# Shaping a minibinder for a Prochlorococcus annexin

The starting design is a helical minibinder of 78 residues that rests its first and third helices against an annexin from Prochlorococcus, or possibly a single domain of it.

Target sequence: MKEMHNENNIMTSSAKKYNHYQNSSNKYSEFDKRKLRGKMNNLFNGSAEDKLKALNLAEELADKSTLPILRRGLKDMDPEIVELSASLIGKFK

Starting design: MDEIVSKLTPLLLDVAELQGDPGKLTRGRYREVSSRLDALYAMAMKGDPYNGTVRATLRIIRKLMRQLDDVYAEVFNN

Modelled complex:
């Protein structure tokens, strides 16, 4: 089998998809970021499913401007939401 | 929980920074961050042990302690 599989498994599934779907701030205008943050706040008023959608959007935006929403997630009653929020905060290097 | 989250957020960011750039870790910074983690763990331990958020918070703090110790080992060769 080609060695491409090893690096593709790590780099392509994580890095390539994350480079597009996790998105740097360069893919979003400041107007778009503001709209997405508003949607995230709305979703956090809803069900656990809605909160997961908000956290997925926060991961996609990949911007420190999502920290207030992630801090809100750290206070959630659902331990899954708490742990995912902490994981996302820990990605800011 | 507001107080715990306000202290946990900068610790999450500090440990993430040190993981990404271990050369920023000094012995003094290790002692300072470790002390903050210990104090926060003690604060969270006062919470309801049957509360899922409290339990998740304690798990997160323990993970940060391990991650910081891993960075320390990488930098200093104890």
């Amino acid at each position: 089998m080609k060695e491409m599989h090893n690096e593709n498994n790590i780099m392509t599934s994580s890095a390539k998809k994350y480079n597009h779907y996790q998105n740097s701030s360069n893919k979003y205008s400041e107007f778009d970021k503001r709209k997405l943050r508003g949607k995230m706040n709305n979703l956090f008023n809803g069900s656990a499913e809605d909160k997961l959608k908000a956290l997925n959007l926060a991961e996609e935006l990949a911007d420190k401007s999502t920290l207030p929403i992630l801090r809100r997630g750290l206070k959630d009653m659902d331990p899954e939401i708490v742990e995912l929020s902490a994981s996302l905060i820990g990605k800011f290097k | 929980m507001d107080e715990i989250v306000s202290k946990l957020t900068p610790l999450l960011l500090d440990v993430a920074e040190l993981q990404g750039d271990p050369g920023k870790l000094t012995r003094g910074r290790y002692r300072e961050v470790s002390s903050r983690l210990d104090a926060l763990y003690a604060m969270a331990m006062k919470g309801d042990p049957y509360n899922g958020t409290v339990r998740a918070t304690l798990r997160i703090i323990r993970k940060l302690m391990r991650q910081l110790d891993d960075v320390y080992a990488e930098v200093f060769n104890n």

Along binder helix 1, Val5, Leu8, Thr9, Leu12, Leu13 and Ala16 cover a strip formed by the target's Arg71, Leu74, Lys75, Ala86, Ile89, Gly90 and Phe92. On binder helix 3, Ala56 and Ile60 lie over the target's Val82 and Glu83, while Thr53 hydrogen-bonds to the backbone of target loop residues Asp76 and Met77. Two salt bridges join binder to target: Asp2 to Lys75, and Arg59 to Glu83.

All structures and outcomes here are computational estimates, and none has been measured. Each design mutates the parent sequence, meaning the best binder up to that point, and is compared with it.

## 1. L13R+I60M

A binder needs to be at least as good as the parent sequence. Does L13R+I60M clear that bar? No, it is predicted to fall far short.

Binder Leu13 lies against the target's Ile89 and Phe92, and binder Ile60 against Val82, Glu83 and Ala86. The mutant has no reliable placement on the target. Arginine brings charge to a greasy patch, and methionine replaces a branched side chain with a floppier one. Either could be responsible.

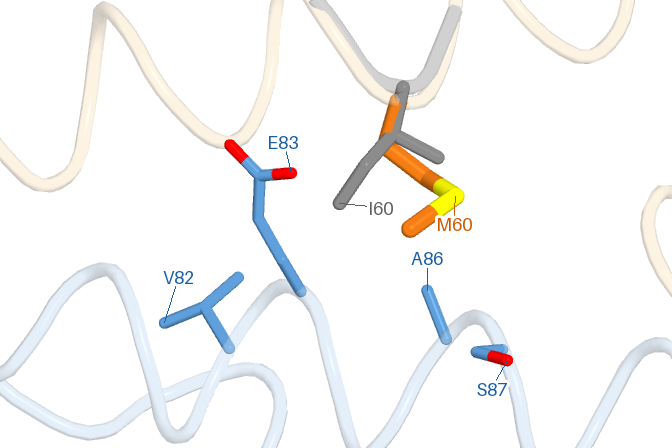
I60M near target Val82, Glu83, Ala86 and Ser87, overlaid on the parent's pose, with the old side chain gray, the new one orange and target residues blue. Only one of the repeated predictions is pictured each time, with dashes for its possible hydrogen bonds; the text goes by what most predictions agree on, which may be fewer bonds.

## 2. A16F

With A16F, is binding tightened or loosened? Greatly loosened, by the look of the prediction.

Ala16 on binder helix 1 sits against the target's Gly90. Glycine lets a neighboring helix come very close, probably leaving no room for a phenyl ring, and the model finds no convincing complex.

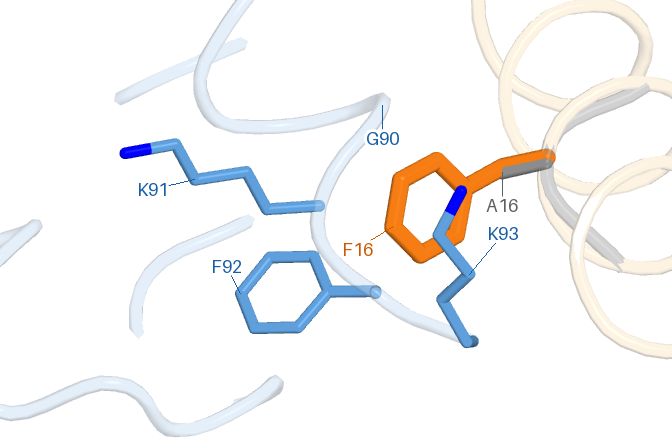
A16F, overlaid on the parent's pose, near target Gly90, Lys91, Phe92 and Lys93.

## 3. L13V

Is the binder worse after L13V? Yes, it is expected to bind much worse.

Leucine reaches the target's Ile89 and Phe92, whereas valine loses both and touches Lys93 instead. Being hydrophobic is apparently not enough here: the side chain also needs length.

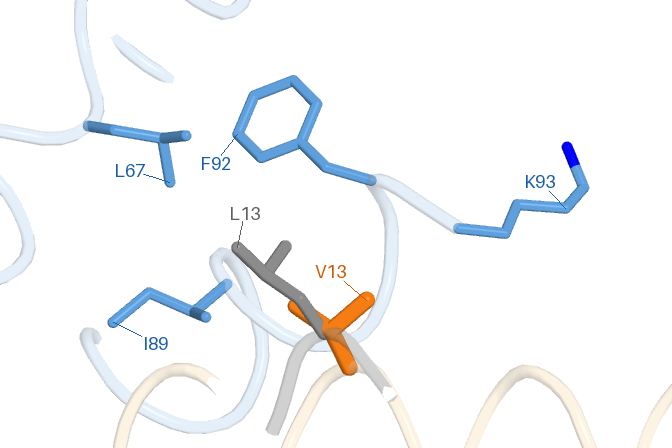
L13V with target Leu67, Ile89, Phe92 and Lys93.

## 4. I60T

How does I60T rate as a change to binding? Harmful, according to the model.

Ile60 on binder helix 3 covers the target's Val82, Glu83 and Ala86. The smaller, more polar threonine only grazes the last two. Binder Thr53 gains contact with target Lys75 and Asp76, but that seems not to repay the lost nonpolar packing.

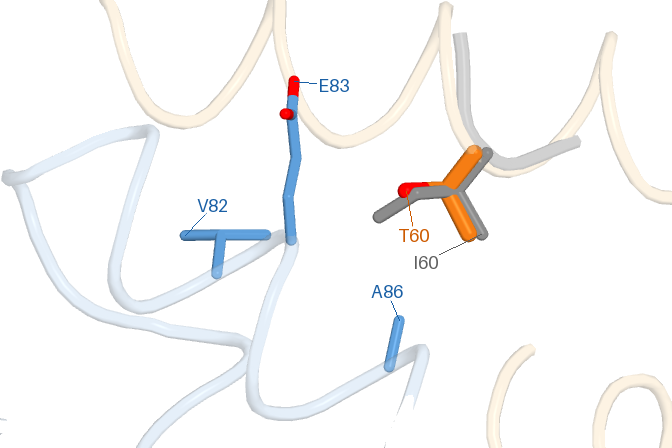
I60T with target Val82, Glu83 and Ala86.

## 5. S6D

In the computational model, does S6D tighten or loosen the complex? It tightens the complex.

Ser6 on binder helix 1 has no lasting contact with the target. Aspartate forms a salt bridge with the target's Arg71, which binder Val5 and Thr9 already lean on. The gain likely comes from adding a complementary charge without giving up any packing. S6D joins the parent sequence.

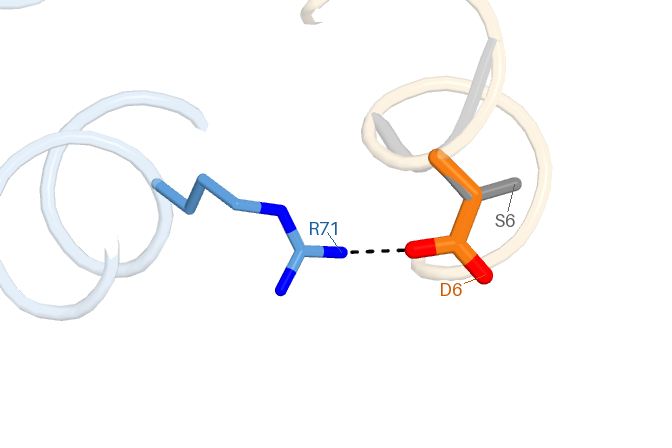
S6D with target Arg71, the earlier binder overlaid on the new pose.

## 6. L12H

Does L12H hold on to the target more tightly? Seemingly not; its predicted grip loosens sharply.

Binder Leu12 nestles against the target's Ala86 and Ile89. With histidine, no dependable binding arrangement emerges. A flat, polar ring probably fits badly among these nonpolar side chains, which offer its nitrogens no hydrogen bonds.

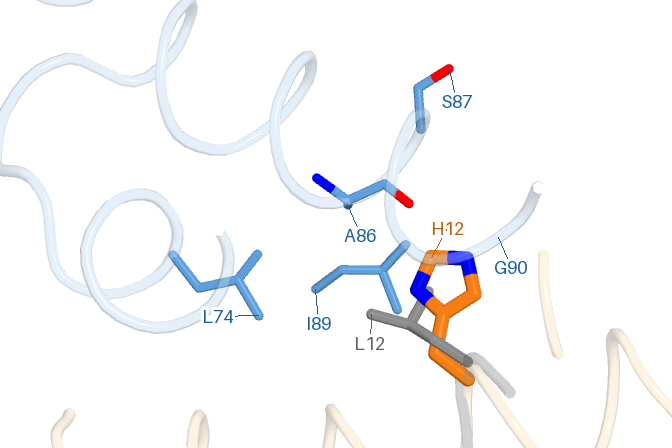
L12H with target Leu74, Ala86, Ser87, Ile89 and Gly90.

## 7. L12I

Does L12I at least equal the parent sequence? Yes, it roughly matches it in predicted binding.

Isoleucine keeps leucine's size, hydrophobicity and contacts with target Ala86 and Ile89. Binder Leu8 slips off the target's Leu74 at no evident cost. The site seems to accept a different branching pattern, but with nothing gained, Leu12 stays.

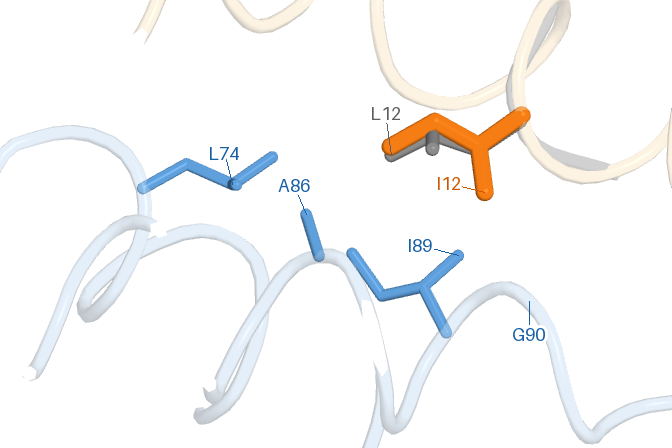
L12I with target Leu74, Ala86, Ile89 and Gly90.

## 8. V5L+R59Y

Is binding tightened or loosened by V5L+R59Y? Loosened a great deal, going by the model.

Binder Val5 fits among the target's Arg71, Leu74 and Lys75, while binder Arg59 pairs with Glu83. The mutant cannot be placed with confidence. Leucine may crowd the first site, and tyrosine cannot make the salt bridge at the second, but their effects cannot be separated.

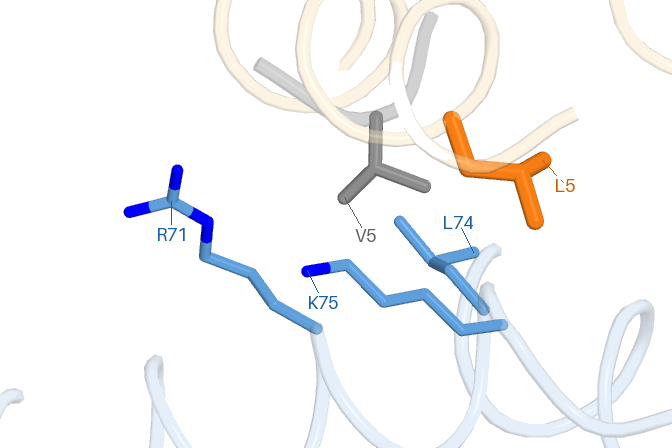
V5L with target Arg71, Leu74 and Lys75.

## 9. K63R

Does K63R make this a worse binder? No, it is predicted to bind about the same.

Lys63 on binder helix 3 makes no consistent target contact, whereas arginine forms a salt bridge to the target's Glu83. That glutamate already has binder Arg59 as a partner, which may be why a second adds little. Lys63 is retained.

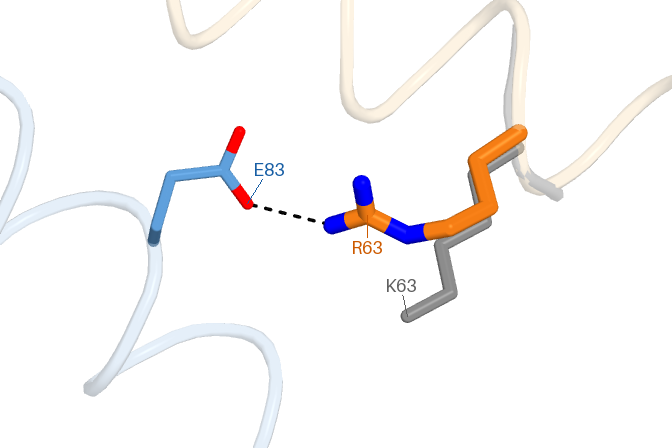
K63R with target Glu83.

## 10. K7E

How does K7E rate for binding? Most likely neutral, on the computed evidence.

Neither lysine nor glutamate at this position on binder helix 1 steadily touches the target, so the charge reversal has little to act on. The parent sequence is unchanged.

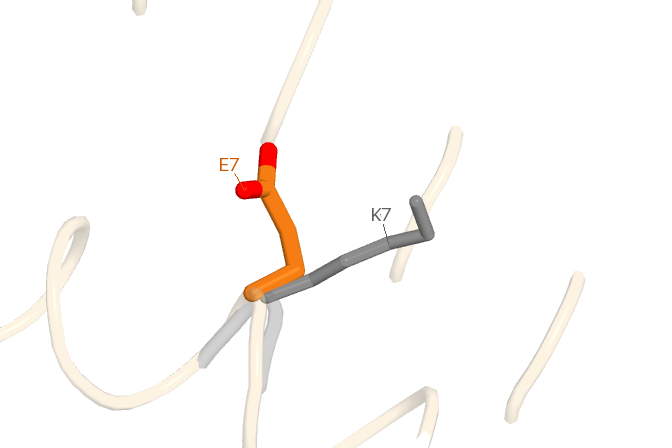
K7E, with the earlier binder overlaid on the new pose and no target residue near enough to draw.

## 11. K7E+T9I

In the model, does K7E+T9I tighten or loosen the complex? It tightens it.

Binder Glu7 again stays clear of the target. Binder Thr9 touches the target's Arg71, and isoleucine keeps that contact while also reaching Leu74. Binder Asp2 picks up a salt bridge to Arg71 as well.

Since K7E alone is neutral, T9I is the likely source of the gain. Isoleucine is branched like threonine, but its larger, wholly nonpolar side chain should better suit a leucine and the carbon stem of an arginine. Both mutations enter the parent sequence.

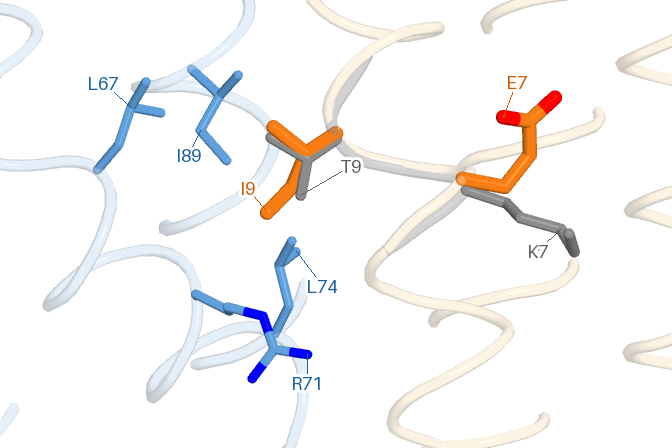
K7E+T9I with target Leu67, Arg71, Leu74 and Ile89.

## 12. D2S

Does D2S grip the target more tightly? Seemingly not; the modelled grip stays similar.

Asp2, at the start of binder helix 1, bridges to the target's Arg71 and Lys75, which serine merely brushes. These salt bridges may be worth little because they lie at a helix end, where water can compete for the charges. Asp2 remains.

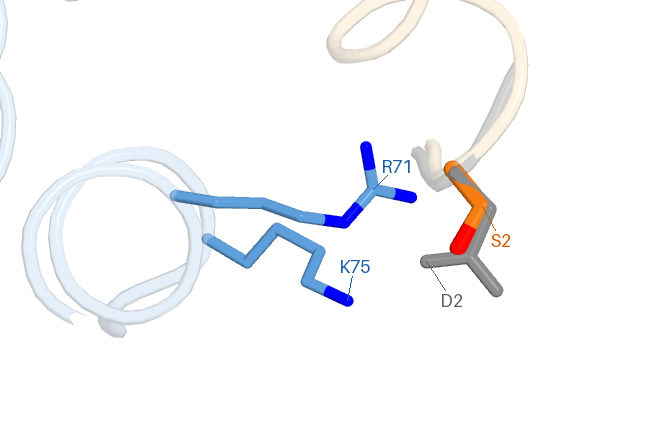
D2S with target Arg71 and Lys75.

## 13. G52R

Does G52R meet the standard set by the parent sequence? Yes, it is expected to match it.

Gly52 on binder helix 3 hardly meets the target's Pro79. Arginine rests against that proline, while binder Thr53 loses touch with target Lys75. There appears to be room for a long side chain but no net reward, and the mutation is not kept.

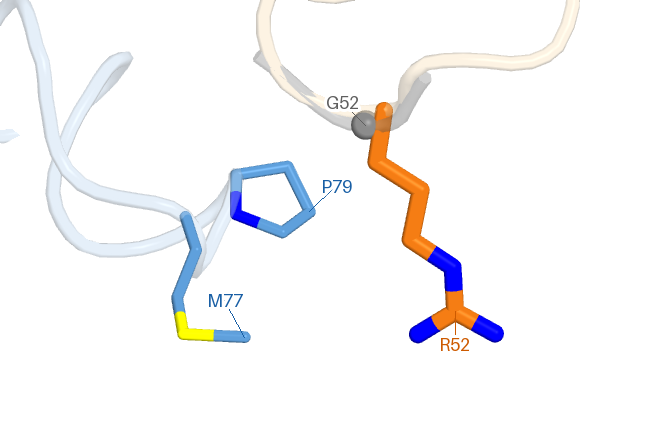
G52R with target Met77 and Pro79.

## 14. D2Y+T57A

With D2Y+T57A, is binding tightened or loosened? Seemingly neither, in the prediction.

Binder Tyr2 trades aspartate's salt bridges for packing against the target's Lys75. On helix 3, Ala57 gives up threonine's faint contact with target Val82. Binder Thr53 shifts toward target Met77 and Pro79, losing its Lys75 contact and its hydrogen bond to the Asp76 backbone, and binder Leu8 leaves target Leu74.

These contacts appear exchangeable, although opposing effects of the two mutations could be cancelling. Neither is carried forward.

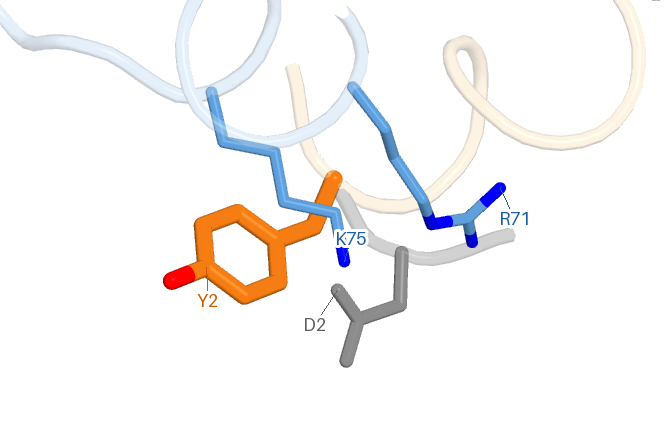
D2Y with target Arg71 and Lys75.

## 15. I9T+L12I

Is the binder worse after I9T+L12I? Yes, its predicted binding is far worse.

Binder Ile12 still contacts the target's Ala86 and Ile89, as leucine does. Restored Thr9 touches target Arg71 and Ile89 but loses isoleucine's contact with Leu74, and binder Asp2 no longer bridges to Arg71.

L12I is tolerated alongside Thr9 in design 7, so undoing position 9 is the likelier cause. The contacts do not fully explain so large a drop.

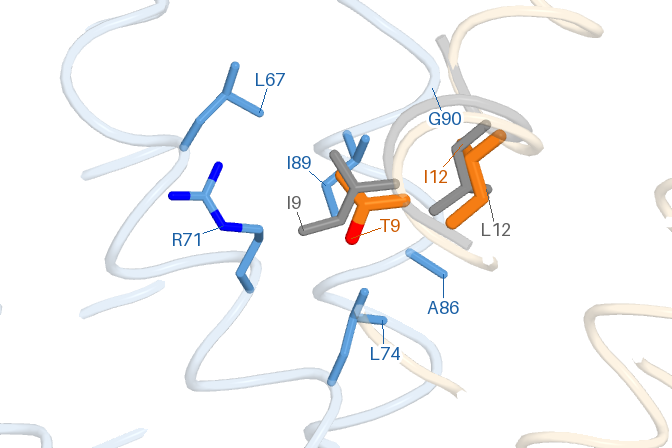
I9T+L12I with target Leu67, Arg71, Leu74, Ala86, Ile89 and Gly90.

## 16. V5F+L12E

How does V5F+L12E rate as a modification? Very harmful, by the computed estimate.

No trustworthy pose is found. Phenylalanine may be too bulky for binder Val5's place among target Arg71, Leu74 and Lys75, while glutamate would bury a charge where binder Leu12 meets target Ala86 and Ile89. The second idea agrees with L12H, but neither mutation is isolated here.

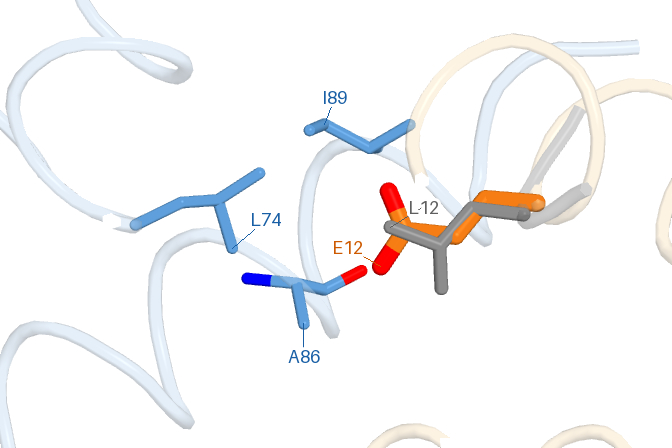
L12E, overlaid on the parent's pose, near target Leu74, Ala86 and Ile89.

## 17. A16E

In the model, does A16E tighten or loosen the complex? It loosens the complex.

Glutamate touches the target's Gly90 as alanine does, but binder Leu13 loses contact with target Phe92. The longer, charged side chain may nudge this end of helix 1 away. Together with A16F, this suggests that position 16 should stay small.

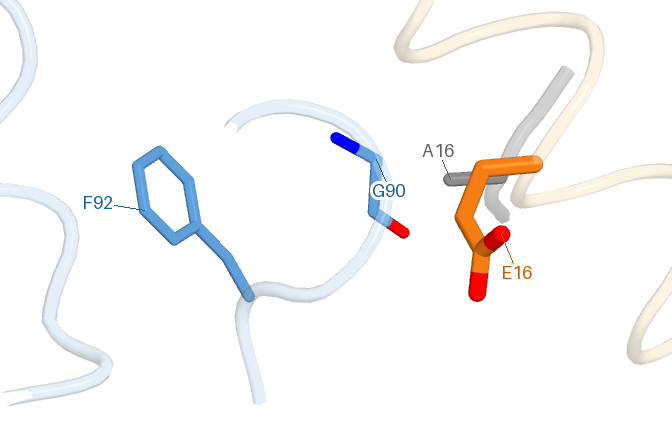
A16E with target Gly90 and Phe92.

## The best design and what the target asks for

Design 11 is the best overall. It carries S6D+K7E+T9I, has a confidently modelled interface, and is predicted to bind far better than the starting design.

Final sequence: MDEIVDELIPLLLDVAELQGDPGKLTRGRYREVSSRLDALYAMAMKGDPYNGTVRATLRIIRKLMRQLDDVYAEVFNN

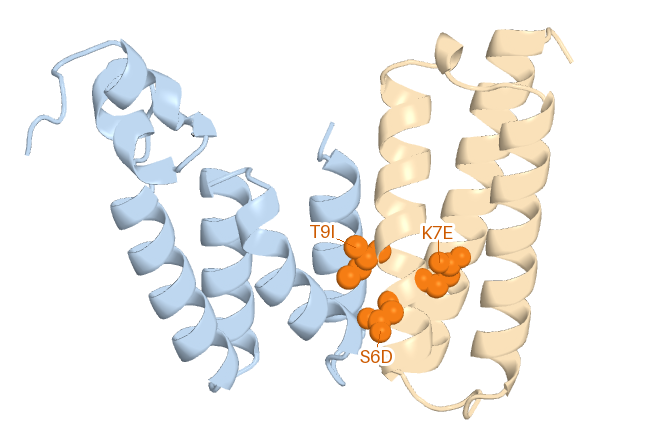
The final complex, with the target pale blue, the binder pale orange and side chains that differ from the start as orange spheres.

The predictions favor a closely fitted nonpolar face on binder helix 1. That means isoleucine at position 9 for the target's Arg71 and Leu74, leucine or isoleucine at 12 for Ala86 and Ile89, leucine at 13 to reach Ile89 and Phe92, and a small alanine at 16 opposite Gly90. On helix 3, they favor isoleucine at 60 over the target's Val82, Glu83 and Ala86.

The one added salt bridge that helps by itself in the model runs from binder Asp6 to target Arg71. Binder positions 2, 7, 52 and 63 look tolerant of the changes tried. Val5 and Arg59 are prudent to keep, though they are changed only in double mutants.

The predictions argue against polar or charged side chains on the nonpolar patches, shorter ones at binder positions 13 and 60, and added bulk facing the target's Gly90.